Our target was a cyanobacterial excinuclease ABC C subunit domain protein, with this sequence: MPTNDSDLQIQARRILDAIAFIPFEQCQPLTRGFETIPARPGIYAIRHRTDGLLYIGKTKSLRGRFSGGHKAFLWAWLDKYSAEDIRIAVQTISHWQNPALLLELEAIILRATEPPYNVQIPTEM

Our starting binder was a nanobody of 115 residues: QLQLVESGGGLVQAGGSMRLSCAASRNSGAIVDGWHRQAPGKQRELVAKILGVFAIYADSVKGRFTISRDNTKNTVYLQMNSLKVEDTAVYYCAAREKGSPGNYWGQGTQVTVSS

Backbone model:
């Protein structure tokens, strides 16, 4: 269980720095097999070159999540974005980490960022 | 339509300070949340963004620039201290409507830092 709010905010900020605010050119381009993305659990962001953060999610397998098409890619296509202007940033999380902690960190990040393609944003309890 | 109005730009000597502001032209669902800049011959880059309790800065401006927001006026400010010649650019504020992926951009305000 999280022990205090300060620790959660610090961890959330580190994740945001790694996925939402690194320079776009350091984010991973869309590839056919997503070979540069690890097949490990983590939190990820789908980024646009000029419009910024589009979607944030978590998954047990970062590479697997993007196989077969992510809904945010469909929505980006419908909004007339070019694939070359879409990239992915990821932050791996150890599979031994507490799943409740990961859910809480994701919720903090989603409430702060409200990415346009995230349909539901967790509310505070 | 929503229009963003930047103000506060101009000419300043290196080492000086300047404060930019940006407000929506009317109340709307859009949230003004950041500043970008574009120097001649370069791509537009993020300068600062404010998201809830988080303030995000480009590495080149950390410690010198401070972003703040007055939510009652839907207005965002950029306090720029210790200005350098390389900070010379057109500065654009950005806003986003919830549920929409696109940004709304202002017309930009020129900041020129002379040596």

The site on the target had two kinds of surface. Its helices offered greasy side chains, including Leu16, Phe21, Ile108 and Ala112. Its loops mixed the acidic Asp51, Asp79 and Glu114 with Tyr81, Pro116, Tyr117 and Val119.

Every structure and binding effect I describe was computed, not measured. Residues are numbered sequentially along each chain, without an antibody numbering scheme. Each round made replacements in the best design so far, which I call the template.

We began with P101E, in the binder's CDR3 loop, and the predictions said this variant probably bound less strongly than the start. A rigid proline had become a flexible, negatively charged glutamate. Neither design could be placed reliably on the target, so contacts offered no explanation, and the start remained the template.

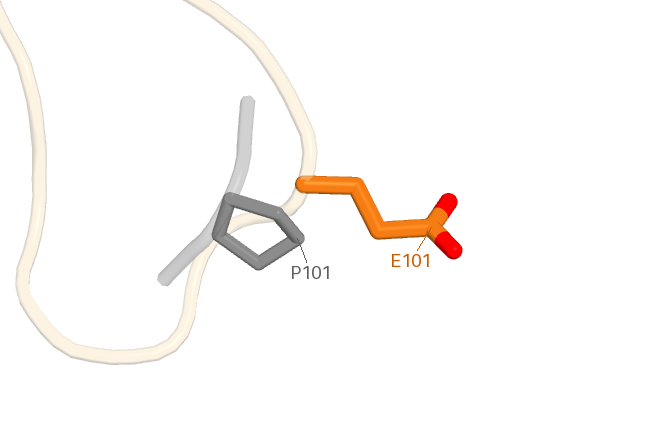
The P101E replacement, with the old binder laid onto the new pose, the old side chain gray and the new one orange; target residues, blue elsewhere, are too distant to appear. The close-ups each come from a single predicted structure, whose polar contacts are dashed; a bond that most other predictions lack is treated as absent in the text.

Under F54M, in CDR2, interaction with the target was predicted to be disfavored. Methionine kept the position hydrophobic but gave up the broad, flat ring of phenylalanine. With both poses uncertain, I could not tie that to a particular contact. The binder kept Phe54.

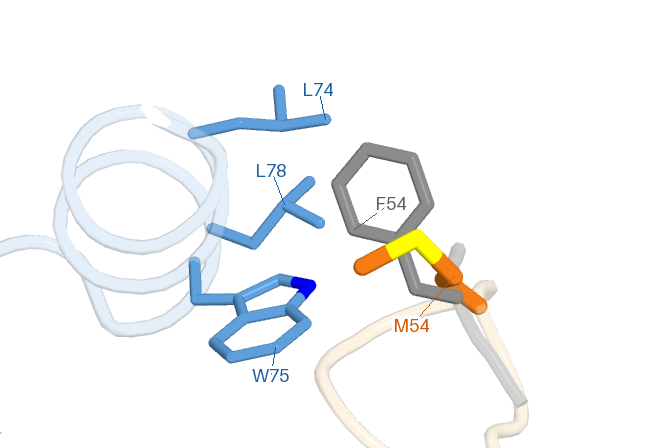
F54M, with the old binder laid onto the new pose, beside target Leu74, Trp75 and Leu78.

With S100W in place, in CDR3, the modelled binder engaged the target far better than the template did. There was now a credible pose, yet the new tryptophan only grazed target Pro116, too little to explain so large a gain. Perhaps the bulky ring influenced how the loop sat. This variant became the template.

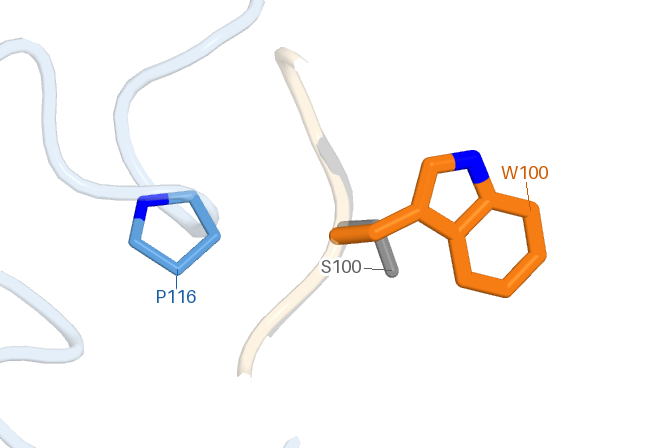
S100W, shown with target Pro116.

For the binder carrying G99D, predicted association was strongly disfavored relative to the template. The glycine had lightly touched target Pro116 and Val119; with aspartate, the binder had no dependable placement. A negative charge may have been unwelcome by a target loop bearing these nonpolar residues and the acidic Glu114. The glycine stayed.

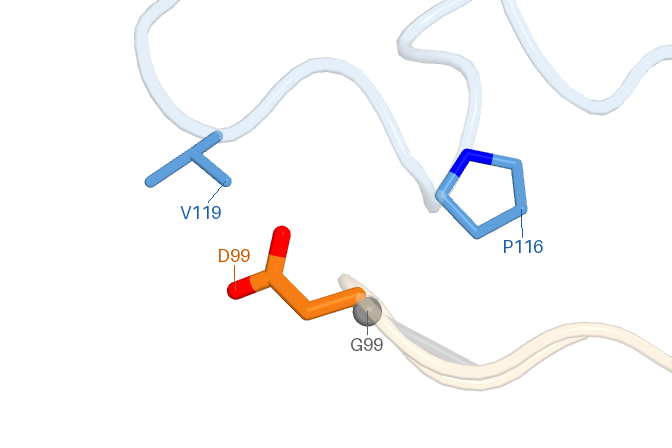
G99D, shown with target Pro116 and Val119.

Next came R96N/K98R/G102R: a much worse binder, by prediction. Binder Arg96 had hydrogen-bonded to the backbone of target Thr113 and Glu114 and rested against Glu114. Binder Lys98 had brushed target Glu114 and Val119, and binder Gly102 had brushed target Asp51. The variant lacked a reliable pose. Asparagine may have been too short to do the arginine's job, but three simultaneous replacements left the cause open, and the template stood.

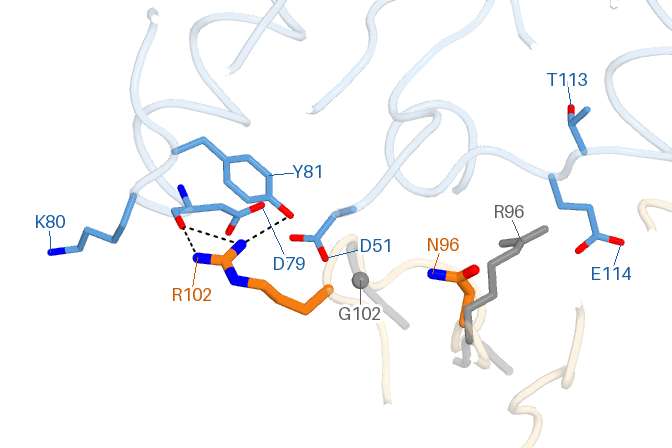
G102R and R96N, among target Asp51, Asp79, Tyr81, Thr113 and Glu114.

The R96H variant probably bound less strongly, according to the calculation. Histidine kept the hydrogen bond to the backbone of target Thr113 but lost both the bond and the packing with Glu114. Elsewhere, binder Ile31 and Phe54 gained packing on target Glu114 and Phe21, respectively, while target Ala112 gained a backbone hydrogen bond with binder Gly52 and lost its packing with binder Leu51. Those gains apparently did not make up for arginine's reach and multiple donors, and Arg96 was retained.

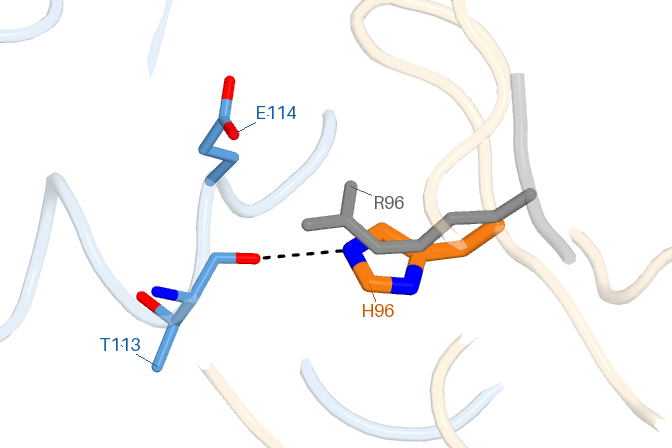
R96H, shown with target Thr113 and Glu114.

Under I56L/G99Y/G102R, the computed interaction was favored. Leucine lay against target Phe21, as isoleucine had. Tyrosine packed against target Val119, which glycine had only skimmed, and arginine, like the glycine before it, hardly met target Asp51. Binder Gly52 gained a backbone hydrogen bond with target Ala112, binder Pro101 settled against target Tyr117, and binder Asn103 bonded to the backbone of target Thr50, although binder Arg96 stopped packing against target Glu114. No single replacement could claim the credit, and all three entered the template.

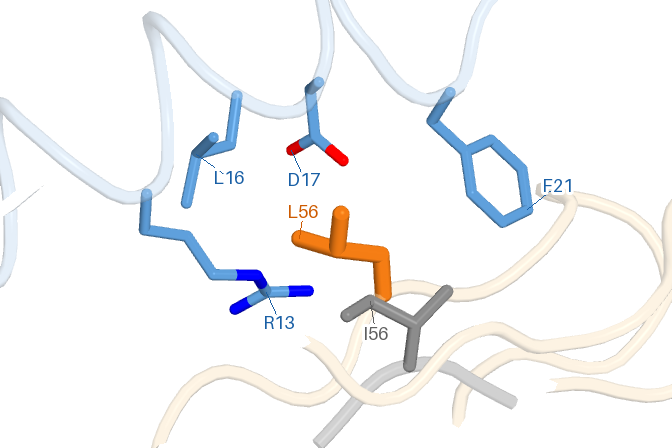
I56L, among target Arg13, Leu16, Asp17 and Phe21.

With K98I in place, predicted engagement of the target was far worse. In the template, binder Lys98 now formed a salt bridge with target Glu114. Isoleucine, shorter and uncharged, made only glancing contact with target Glu114, Pro116 and Val119. The missing charge pair was the likely cause, and the lysine stayed.

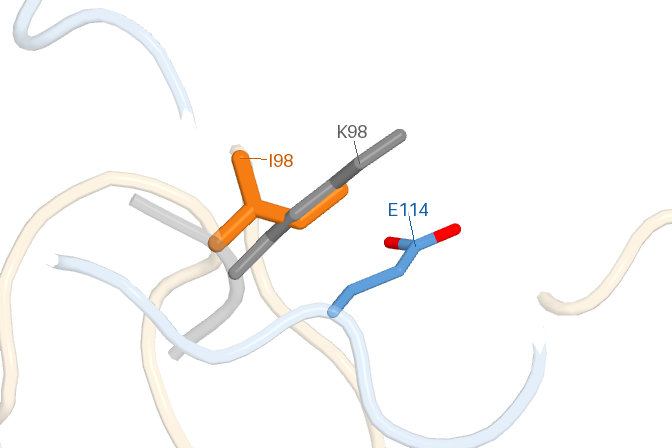
K98I, shown with target Glu114.

For the binder carrying L51F/V53L/F54N, all in CDR2, modelled association was heavily disfavored. Binder Phe54 had nestled among target Gln9, Ala12, Arg13, Leu16, Ile108 and Ala112. Binder Leu51 had leaned on target Thr113, while binder Val53 just reached target Gln9. No trustworthy pose remained. A small polar asparagine seemed a poor match for that largely nonpolar patch, though the other replacements could also have hurt. None was kept.

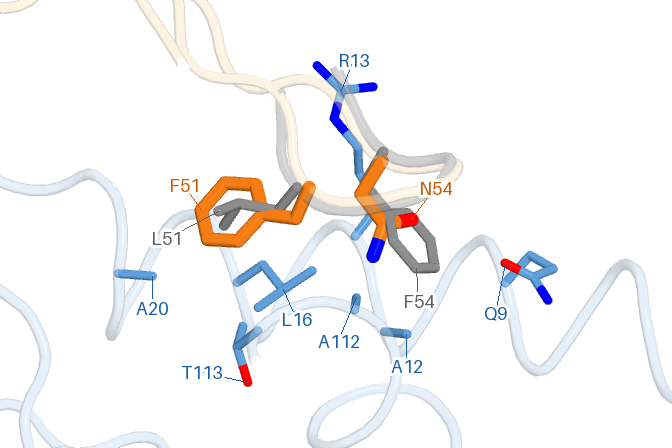
F54N and L51F, laid onto the earlier design's pose, with target Gln9, Ala12, Arg13, Leu16, Ala112 and Thr113.

Then A58G/R96Y/P101R: a far weaker predicted binder. Binder Ala58 had made no lasting contact, but Arg96 had held the target backbone at Thr113 and Glu114, and binder Pro101 had fitted against target Tyr81, Pro116 and Tyr117. The variant could not be positioned with confidence. Proline rings sit well against aromatic faces, so losing that fit, the arginine's bonds, or both was a plausible cause. The template was unchanged.

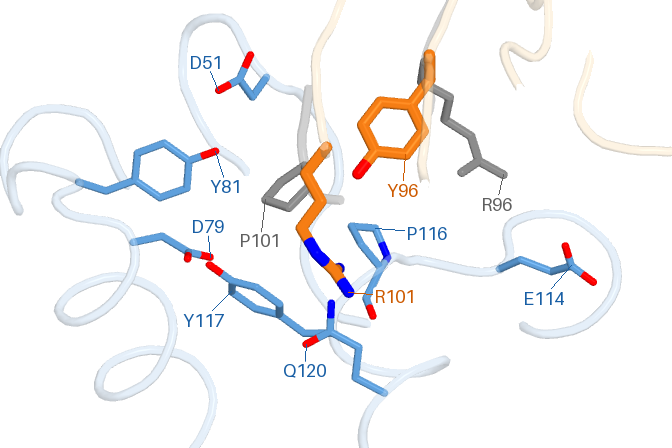
P101R and R96Y, laid onto the earlier design's pose, with target Asp79, Tyr81, Glu114, Pro116 and Tyr117.

The L51N variant was expected to bind much less strongly. The binder's leucine had packed against target Thr113, and with asparagine no convincing pose emerged. Because the two side chains are similar in size, I inferred a problem of polarity: an amide is costly to take out of water unless it finds hydrogen-bond partners. Leucine was retained.

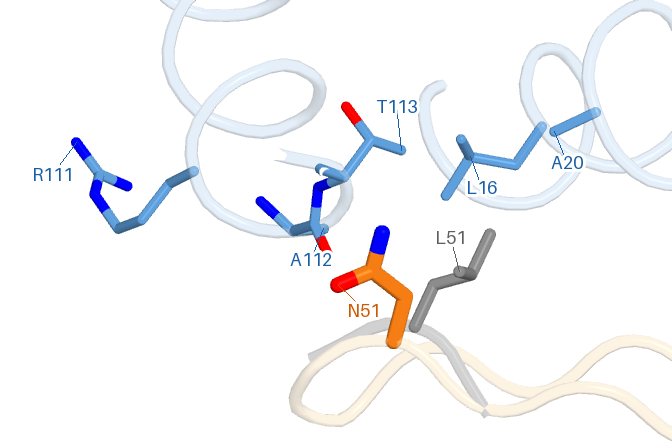
L51N, laid onto the earlier design's pose, with target Leu16, Ala20, Arg111, Ala112 and Thr113.

Under Y99S, the predicted interaction was essentially unaffected. Tyrosine had rested on target Val119; serine met target Gln120 instead, and binder Phe54 lost its packing with target Ala12. The aromatic ring at binder position 99 therefore seemed dispensable. With no clear gain, the template kept Tyr99.

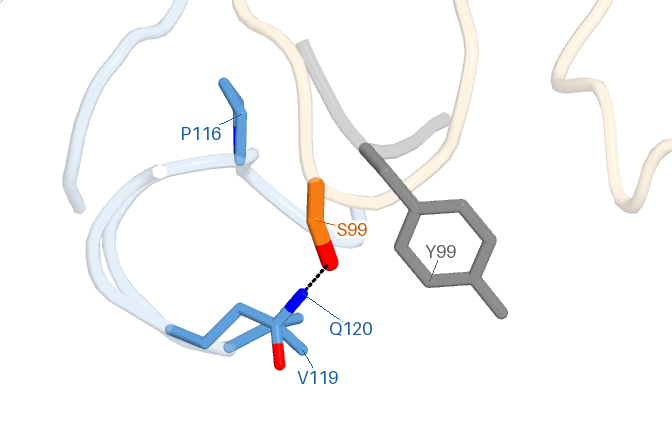
Y99S, shown with target Pro116, Val119 and Gln120.

With L51H/Y57M/R102S in place, the target was engaged far less well in the prediction. Binder Leu51 had sat against target Thr113, binder Tyr57 had no consistent partner, and binder Arg102 had only skirted target Asp51. The variant's placement was uncertain. A more polar residue at position 51 was my suspect, given L51N, but this round did not isolate it. We stayed with the template.

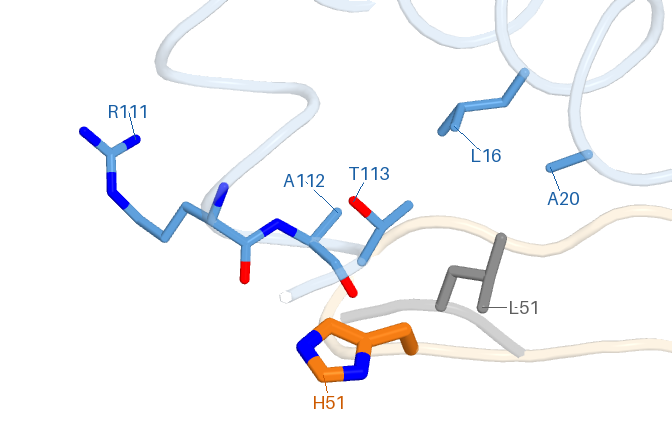
L51H, laid onto the earlier design's pose, with target Leu16, Ala20, Arg111, Ala112 and Thr113.

For the binder carrying W100F, computed association was favored over the template. Tryptophan had made faint contact with target Asp79 and Pro116, and phenylalanine made faint contact with Pro116 alone, so the contacts did not explain the gain. The smaller aromatic ring may have been easier for the loop to accommodate. Phe100 was carried into the template.

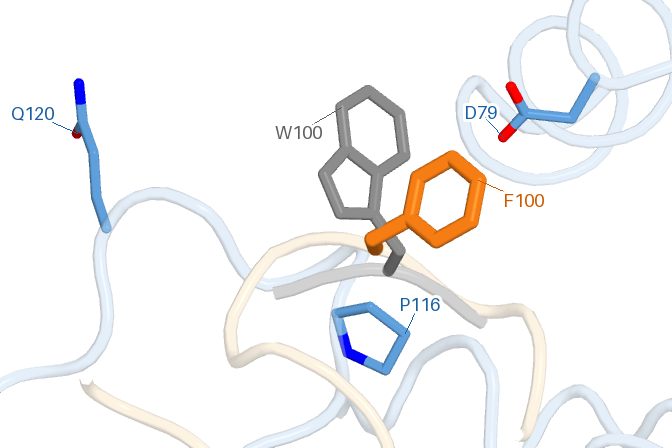
W100F, shown with target Asp79, Pro116 and Gln120.

Next, K98P/Y99V/F100V: a worse binder, as modelled. Proline gave up the salt bridge to target Glu114 and found no stable contact in exchange. Binder position 99 traded packing on target Val119 for a light touch on Pro116, which binder position 100 still only grazed. Binder Arg102 also lost the packing it now had against target Tyr81. The broken salt bridge echoed K98I, although the other replacements may have contributed, and all three were set aside.

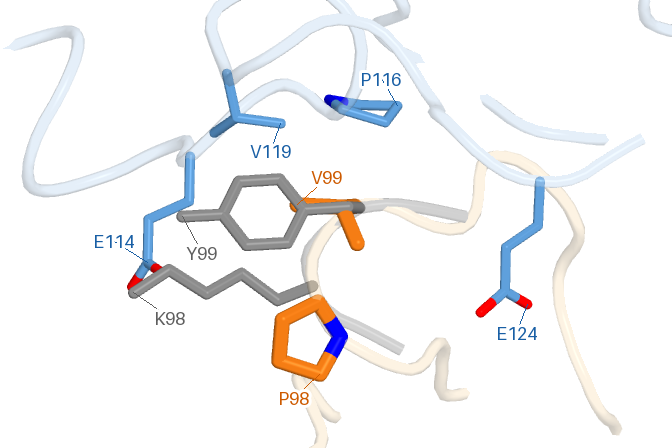
Y99V and K98P, among target Glu114, Pro116, Val119 and Glu124.

The R96I/K98N/P101F variant was predicted to bind far less strongly, and it had no well-defined pose. Binder Arg96 had bonded to the backbone of target Thr113 and Glu114 and lain against Pro116; isoleucine's side chain could donate no such bonds. Asparagine lacked the charge that had paired binder Lys98 with target Glu114. Phenylalanine put a larger ring where proline had fitted against target Tyr81, Pro116 and Tyr117. Any of these could have mattered, and the template held.

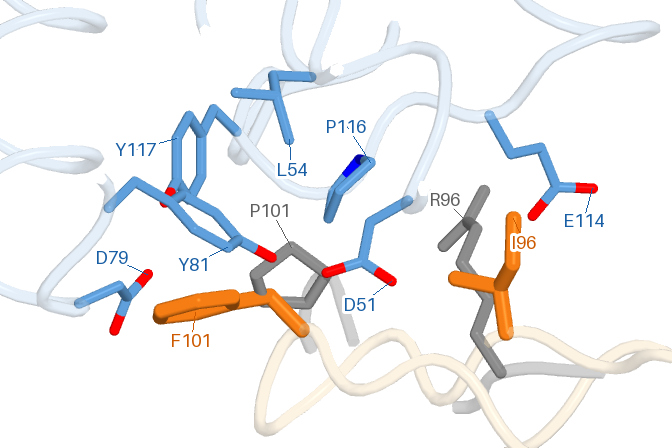
P101F and R96I, laid onto the earlier design's pose, with target Asp79, Tyr81, Glu114, Pro116 and Tyr117.

Under L51V, the modelled interaction was sharply disfavored. In this template the leucine lay against target Phe21. Valine touched Phe21 too, along with target Ala112 and Thr113, but the backbone hydrogen bond between binder Gly52 and target Ala112 disappeared. Valine is shorter and branches closer to the main chain, so it may have shifted CDR2 enough to break that bond. The extra neighbors did not compensate, and leucine stayed.

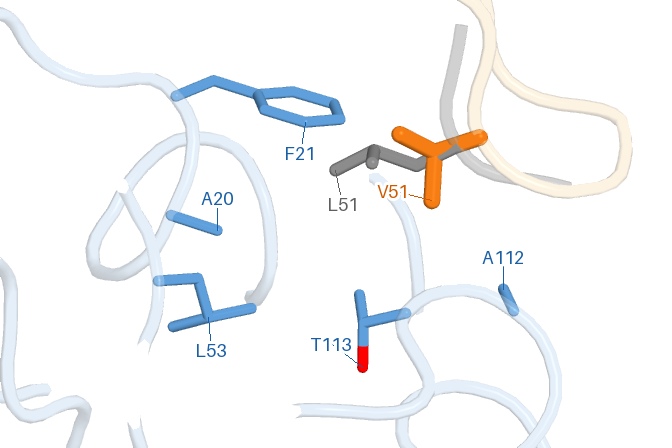
L51V, among target Ala20, Phe21, Leu53, Ala112 and Thr113.

The best design overall was thus the template from the W100F round, which differed from the start by I56L/G99Y/S100F/G102R: QLQLVESGGGLVQAGGSMRLSCAASRNSGAIVDGWHRQAPGKQRELVAKILGVFALYADSVKGRFTISRDNTKNTVYLQMNSLKVEDTAVYYCAAREKYFPRNYWGQGTQVTVSS

It ranked far above the start in predicted binding, with moderate confidence in its modelled interface.

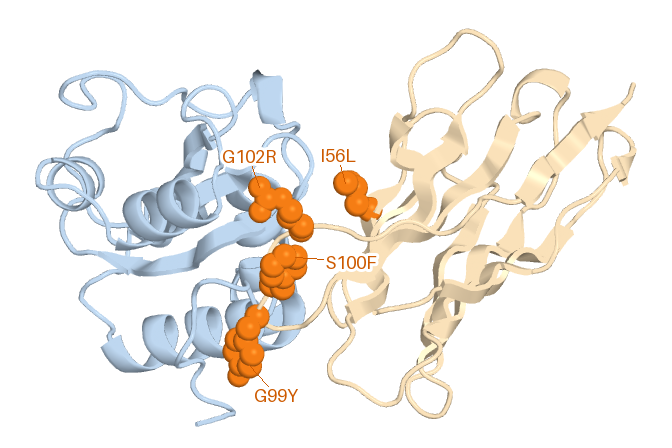
The whole final complex, with the target pale blue, the binder pale orange and the side chains that differ from the start as orange spheres.

So what did this target want from a binder? Against its helices, the predictions favored a hydrophobic CDR2. The binder's aromatic Phe54 lay among target Gln9, Arg13, Leu16, Phe21, Ile108 and Ala112, while binder Lys49, Leu51 and Leu56 gathered around target Phe21. The backbones of binder Gly52 and Ala55 added hydrogen bonds to target Ala112 and Arg13, respectively.

Against its loops, they favored long, positive side chains in CDR3: arginine at 96 to reach the backbone of target Thr113 and Glu114, and lysine at 98 to pair with the charge of Glu114. Binder Pro101 fitted against target Tyr81, Pro116 and Tyr117. Binder Arg102 and Asn103 bonded to the target backbone at Asp79 and Thr50, though neither was tested alone. Binder position 100 did best with an aromatic ring, phenylalanine ahead of tryptophan, despite scant contact, and position 99 accepted tyrosine or serine about equally.

As for what to avoid in the binder, the predictions went against aspartate at 99, glutamate at 101, giving up Arg96 or Lys98, and removing the ring of Phe54. At position 51 they preferred leucine to everything tried, and even the closely related, hydrophobic valine was a poor substitute.